# A Minibinder on a Helical Face of a Terpene Synthase Family Protein

## The target and its site

The target is a terpene synthase family protein from Streptomyces, and the sequence shown may be one domain of it. Terpene synthases build terpene skeletons from isoprenoid diphosphates. The binder is a minibinder of 64 residues. Everything here, structures and changes in binding alike, comes from a structure prediction model's view of the interface; nothing was measured in the laboratory.

Target sequence: MAHPVMERMRDLAADTIGFMNDIHSFEREKRRGDGHNLIAVLRRERGCSWREATDEAYRMTVGCLDEYLGLQERVPEMCDELGLGEAERERVRMGVEAIQHWINGNYEWALTTGRYAAAKEGAVATAELAGRGSVDDLLSV

Starting binder sequence: MFEEIYKRYPKLKKEFTRKYPELGPEIVQDALDSAFIVALRALLRGEELTDEELIEMIEKRLKR

The site is mostly helical and mixes three characters. Leu65, Leu69, Ile103 and Leu111 offer greasy surface; Tyr58, Tyr107 and Tyr116 add aromatic rings; Asp66, Glu97 and Glu108 supply negative charge, with the amides of Gln100 and Asn104 between them. The binder meets this face with its first two helices. In the starting model, Phe2 and Tyr6 on helix 1 lie against Tyr107, while Ile37, Val38 and Leu40 on helix 2 cover the leucines and Arg41 and Arg45 pair with Asp66.

Each candidate below is compared with the parent sequence, meaning the best design so far.

## Asp33 to Asn

Asp33 sits on binder helix 2 and packs against target Gln100. The mutation swaps its acid for a neutral amide of nearly the same size. Given this change, the candidate is expected to fall short of the parent sequence, which is kept. The model gives no dependable placement for Asn33, so the contacts do not explain the result.

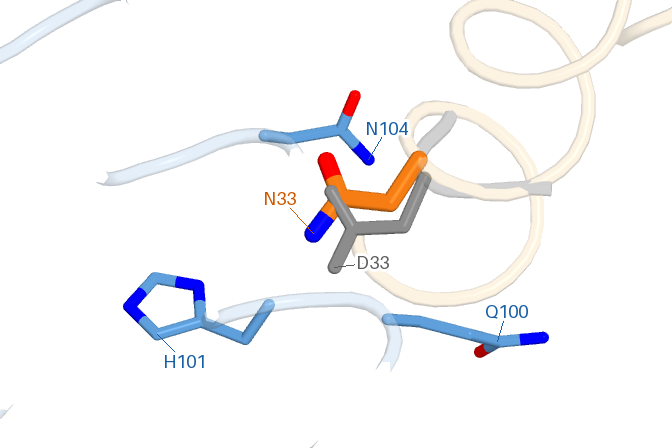
Close-up of Asp33 to Asn near target Gln100, His101 and Asn104, with the old side chain gray, the new one orange and the target's residues blue. Dashes in these pictures mark polar contacts in a single prediction; only those that persist from model to model count as bonds in the text.

## Ile37 to His

Ile37, on helix 2, packs on target Leu69, Gln100 and Ile103. The mutation puts a polar ring in place of a greasy side chain. Judged against the parent sequence, the candidate's computed hold on the target is looser, and Ile37 stays. His37 has no reliable modelled position; a likely reason is that a more polar group suits this largely hydrophobic patch poorly.

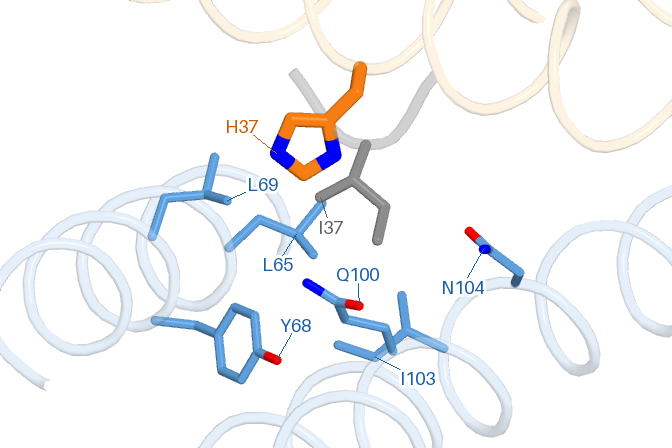
Close-up of Ile37 to His, with target Leu65, Tyr68, Leu69, Gln100, Ile103 and Asn104.

## Glu3 to Phe with Tyr6 to Leu

Both mutations fall on helix 1. Glu3 only grazes target His24, whereas Tyr6 hydrogen-bonds to Asn104 and packs on Asn104 and Tyr107. The predicted verdict on binding is worsened, and neither change is kept. The interface is not modelled with confidence. Leucine cannot make tyrosine's hydrogen bond, which may contribute, but the two effects cannot be separated.

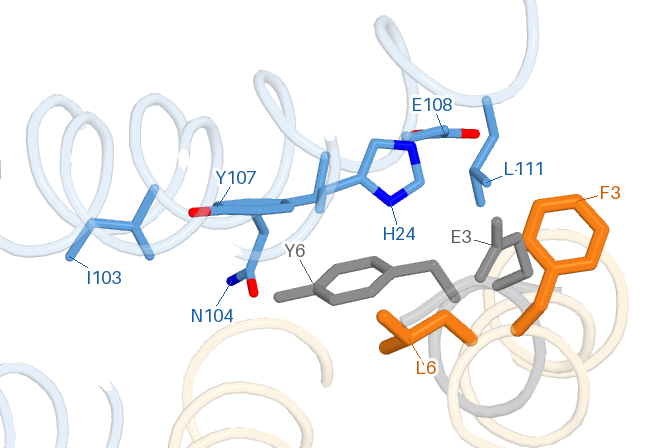
Close-up of Glu3 to Phe and Tyr6 to Leu, with target His24, Ile103, Asn104, Tyr107, Glu108 and Leu111.

## Tyr9 to Arg

Tyr9, farther along helix 1, makes only slight contact with target Glu108. The mutation replaces its ring with a long, positively charged side chain. In the computational screen, it is predicted to strengthen binding, and Arg9 joins the parent sequence. Arg9 forms a salt bridge with Glu108, and opposite charges probably account for part of the gain. The pose also shifts: Leu40 now packs on Tyr107, while Phe2 leaves Met20.

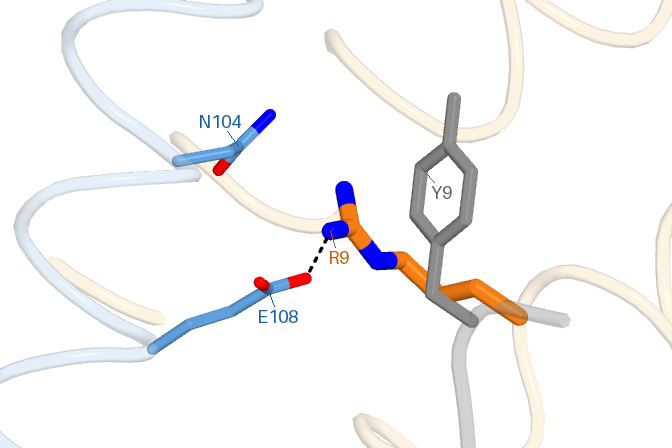
Close-up of Tyr9 to Arg beside target Asn104 and Glu108.

## Tyr6 to Trp with Ile37 to Pro

In the new parent sequence, the Tyr6 side chain hydrogen-bonds to Asn104, including its backbone, and packs on Asn104, Tyr107, Glu108 and Leu111. Ile37 packs on Tyr68, Leu69, Gln100 and Ile103. With both replaced, the candidate is expected to fall far short of the parent sequence, and both originals remain. No trustworthy pose emerges. Proline commonly disrupts a helix, a plausible cause at position 37, though the pair leaves Trp6 untested by itself.

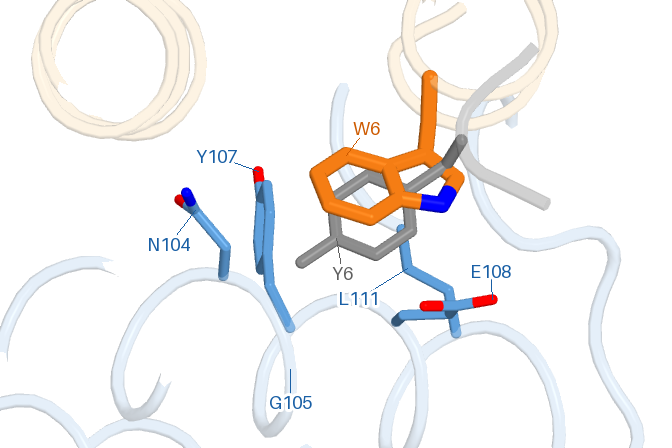
Close-up of Tyr6 to Trp, with target Asn104, Gly105, Tyr107, Glu108 and Leu111.

## Leu43 to Trp

Leu43, on helix 2, packs on target Tyr107, Tyr116 and Ala117. The mutation exchanges a medium-sized greasy side chain for a much larger aromatic one. Judged against the parent sequence, the candidate's predicted grip is much looser, so Leu43 is retained. Trp43 cannot be placed with confidence. Its bulk may be too great for the space leucine fills.

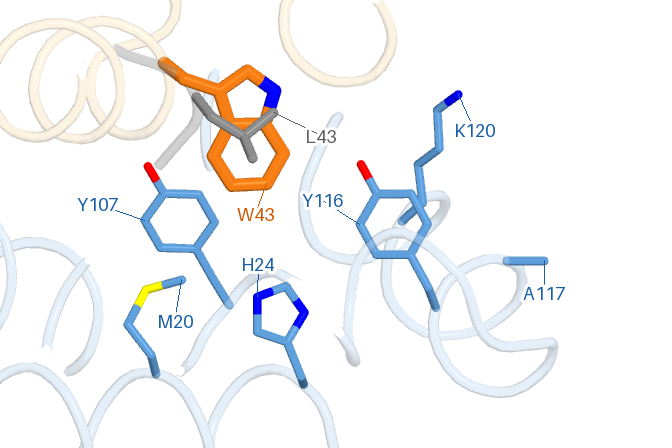
Close-up of Leu43 to Trp, with target Met20, His24, Tyr107, Tyr116, Ala117 and Lys120.

## Arg41 to Tyr

Arg41, on helix 2, packs on target Leu65, Asp66 and Leu69 and forms a salt bridge with Asp66. The predicted binding verdict for tyrosine here is worsened, and arginine stays. Tyr41 keeps the packing and hydrogen-bonds to Asp66, but has no positive charge to offer it, a likely weakness. The shifted pose also loses Arg45's salt bridge with Asp66 and Ser34's hydrogen bond to Gln100.

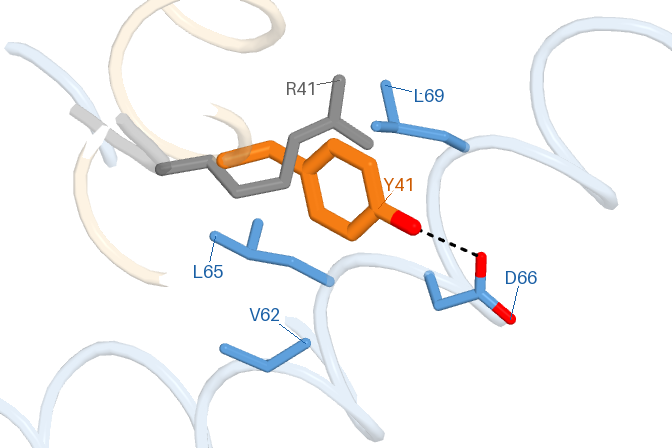
Close-up of Arg41 to Tyr, with target Val62, Leu65, Asp66 and Leu69.

## Asp33 to Asn, on the Arg9 background

The earlier mutation returns in a parent sequence that now carries Arg9. Here Asp33 packs on Gln100, and its backbone hydrogen-bonds to Asn104. In the screen, the change is predicted to strengthen binding greatly, and Asn33 is carried forward. The packing and backbone bond persist, and the new side chain adds a hydrogen bond to Gln100, amide to amide, which may help. Glu26 also gains packing on Arg93. Since the same mutation did poorly before Arg9 was present, its value appears to depend on context.

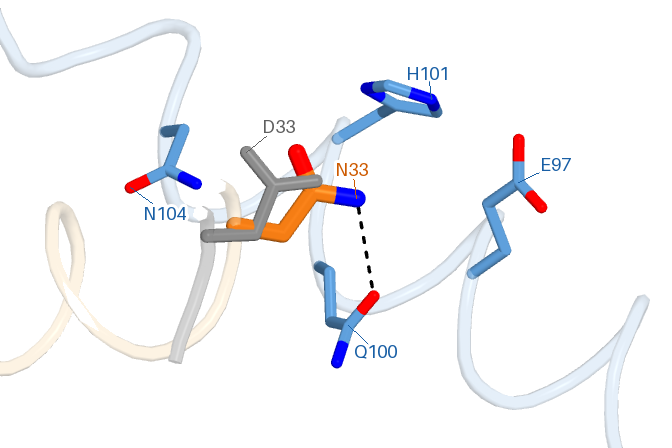
Close-up of Asp33 to Asn in the Arg9-bearing binder, with target Glu97, Gln100, His101 and Asn104.

## Val38 to Tyr

Val38, on helix 2, packs on target Leu69. The mutation brings in a larger side chain with a polar hydroxyl. The candidate is expected to fall far short of the parent sequence, and Val38 remains. Tyr38 finds no lasting contact with the target, and the moved pose loses Arg45's salt bridge with Asp66. Tyrosine's added size is a probable obstacle.

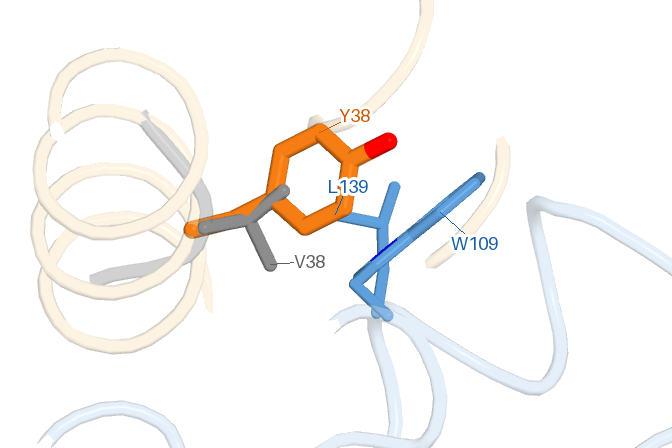
Close-up of Val38 to Tyr, with target Trp109 and Leu139.

## Ala39 to Gly with Arg45 to Lys

Ala39 has no steady contact with the target. Arg45, also on helix 2, packs on Val62 and forms a salt bridge with Asp66. Judged against the parent sequence, the double candidate's modelled hold is much looser, and neither mutation is adopted. Neither new residue has a dependable pose. Glycine tends to loosen helices, which may matter, but this pair alone cannot assign the loss.

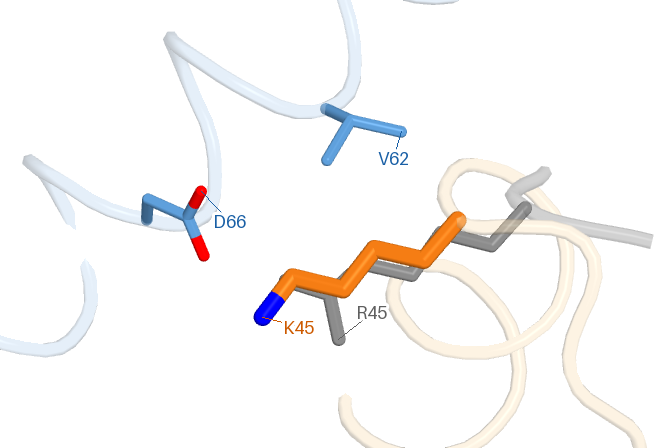
Close-up of Arg45 to Lys, with target Val62 and Asp66.

## Gln29 to Lys

Gln29, on helix 2, lies at the edge of target Glu97 and His101, with little contact. The predicted verdict on replacing it with lysine is strongly worsened, and glutamine stays. Yet Lys29 packs on Glu97 and forms a salt bridge with it, while Ile5 and Arg8 also gain contacts. Tyr6 loses its hydrogen bond to the Asn104 backbone, but the contacts as a whole do not explain so large a drop.

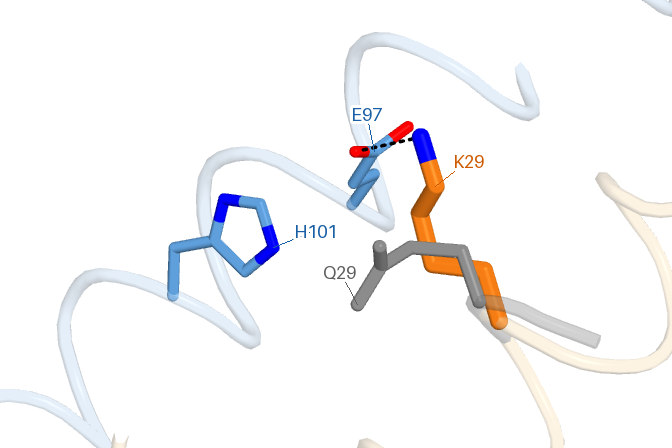
Close-up of Gln29 to Lys, with target Glu97 and His101.

## Glu3 to Gln with Leu44 to Tyr

Glu3 now packs on target Leu111, and Leu44, on helix 2, packs on Tyr58 and Thr61. One mutation removes a charge; the other introduces an aromatic ring with a hydroxyl. Together they are predicted to strengthen binding, and both enter the parent sequence. Gln3 keeps Leu111 and hydrogen-bonds to Tyr116. Tyr44 reaches Met20, Ile23, His24, Tyr58 and Thr61, with a hydrogen bond to His24. The broader contact of Tyr44 is a reasonable explanation, but the pair does not show how the gain is shared.

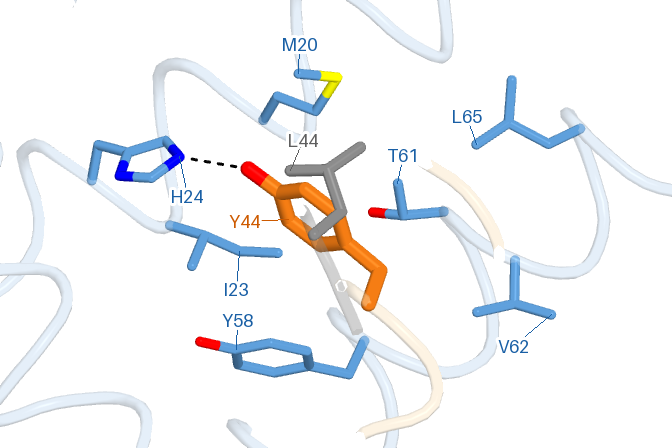
Close-up of Leu44 to Tyr, with target Met20, Ile23, His24, Tyr58, Thr61, Val62 and Leu65.

## Phe2 to Val

Phe2, near the start of helix 1, packs on target Tyr107. The mutation trims the ring to a small greasy side chain. The candidate is expected to roughly equal the parent sequence, which keeps Phe2. Val2 packs on Val141 instead, so one hydrophobic contact may simply stand in for another.

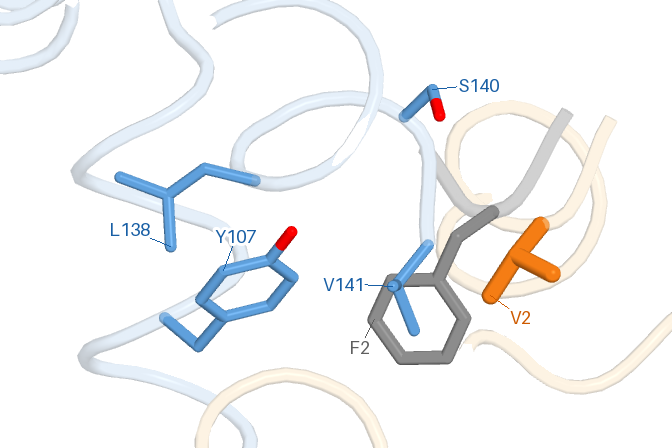
Close-up of Phe2 to Val, with target Tyr107, Leu138, Ser140 and Val141.

## Gln3 to Phe

Gln3 packs on target Leu111 and hydrogen-bonds to Tyr116. The mutation trades its amide for an aromatic ring. Judged against the parent sequence, the candidate's predicted hold is neither clearly firmer nor looser, and Gln3 stays. Phe3 packs on Leu111, Thr112 and Ser140; this wider packing may offset the missing hydrogen bond.

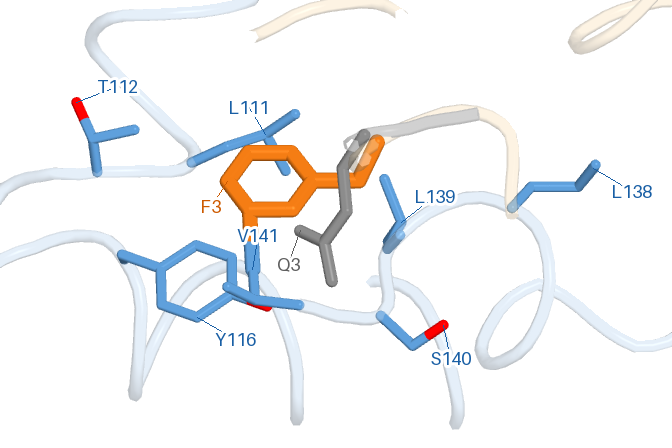
Close-up of Gln3 to Phe, with target Leu111, Thr112, Tyr116, Leu138, Leu139, Ser140 and Val141.

## Arg45 to Lys, alone

Arg45 packs on target Val62 and pairs with Asp66. Here lysine replaces it with no second mutation. The predicted binding verdict is steady, within a narrow margin, and arginine is retained. Lys45 still packs on Val62 but lacks the salt bridge. Arg41 also pairs with Asp66 in the parent sequence, which may cushion the loss.

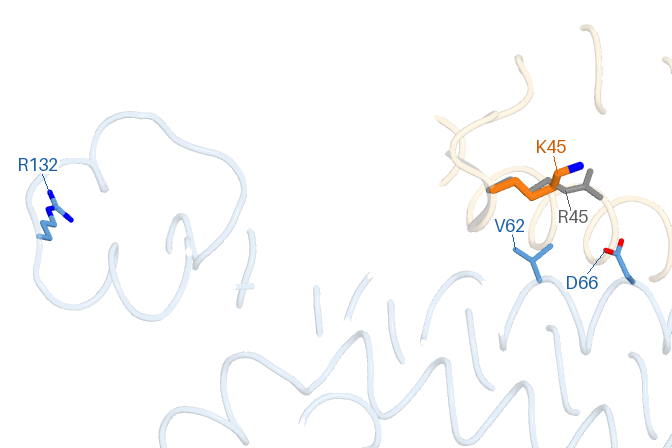
Close-up of Arg45 to Lys, with target Val62, Asp66 and Arg132.

## Tyr6 to Lys

Tyr6 again hydrogen-bonds to Asn104, side chain and backbone, and packs on Asn104, Tyr107 and Glu108. The mutation substitutes a flexible, positively charged chain. In the screen it is predicted to weaken binding, and Tyr6 remains. Lys6 retains only the packing on Glu108, so the lost aromatic and hydrogen-bonding contacts are a likely cause. Gln29 and Ile37 each lose a contact as well.

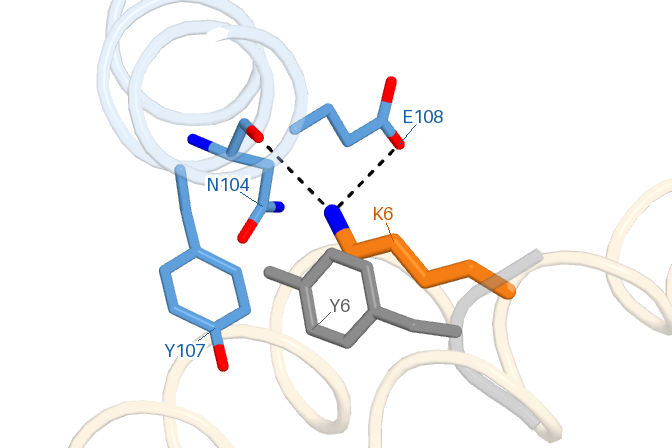
Close-up of Tyr6 to Lys, with target Asn104, Tyr107 and Glu108.

## Tyr6 to Arg

The same tyrosine, with the same contacts, is now replaced by arginine. This candidate is expected to perform about as well as the parent sequence, which is left unchanged. Arg6 gives up the hydrogen bonds to Asn104 but packs on Tyr107 and Glu108 and forms a salt bridge with Glu108. That charge pairing, together with the retained packing, may compensate where lysine does not.

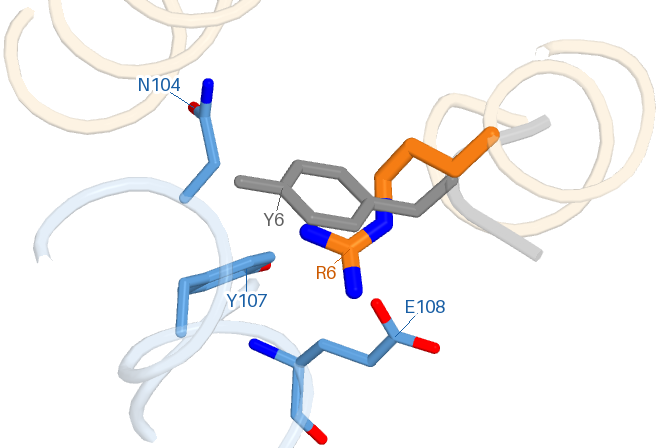
Close-up of Tyr6 to Arg, with target Asn104, Tyr107 and Glu108.

## The final design

The best design overall carries Gln3, Arg9, Asn33 and Tyr44, and its predicted binding is far better than that of the starting sequence. Its modelled interface is confident.

Final binder sequence: MFQEIYKRRPKLKKEFTRKYPELGPEIVQDALNSAFIVALRALYRGEELTDEELIEMIEKRLKR

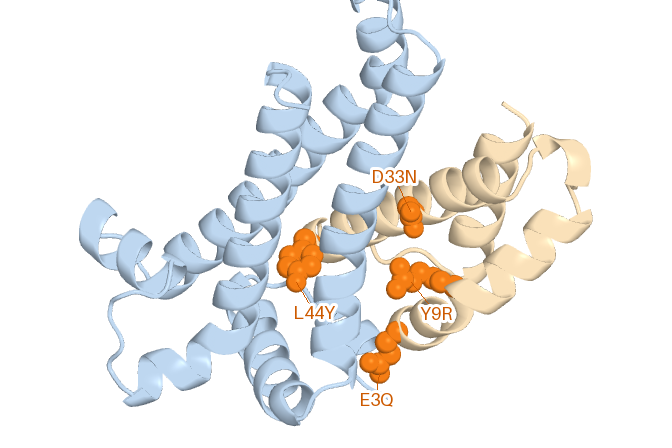
The whole final complex, target pale blue and binder pale orange, with side chains that differ from the start shown as orange spheres.

## What this target wants from a binder

The predictions favor a helix 2 that keeps compact, greasy side chains against the target's hydrophobic surface. Ile37 faces Leu69 and Ile103, Val38 faces Leu69, and Leu43 faces Tyr107; histidine at 37, tyrosine at 38 and tryptophan at 43 all lower predicted binding. Proline at 37 also looks unwise, though it was tried only alongside another mutation. Aromatic size appears more welcome at position 44, where tyrosine reaches His24 and Tyr58, but its benefit was seen only together with Gln3.

Charge works best when matched to a partner. Arginine at 9 suits Glu108, and arginine at 41 suits Asp66 better than tyrosine does. Position 45 is more forgiving, since lysine alone is predicted to serve about equally well. A new salt bridge is no guarantee, however: lysine at 29 gains one with Glu97 and still fares much worse.

Near Gln100, asparagine at 33 is favored once Arg9 is in place, but not before. On helix 1, position 6 does well with tyrosine or arginine and less well with lysine, while positions 2 and 3 tolerate some exchange between side chains that keep packing on the target. The broader lesson is to preserve the greasy core of helix 2, match charges at its edges, and retest a promising mutation when its surroundings change.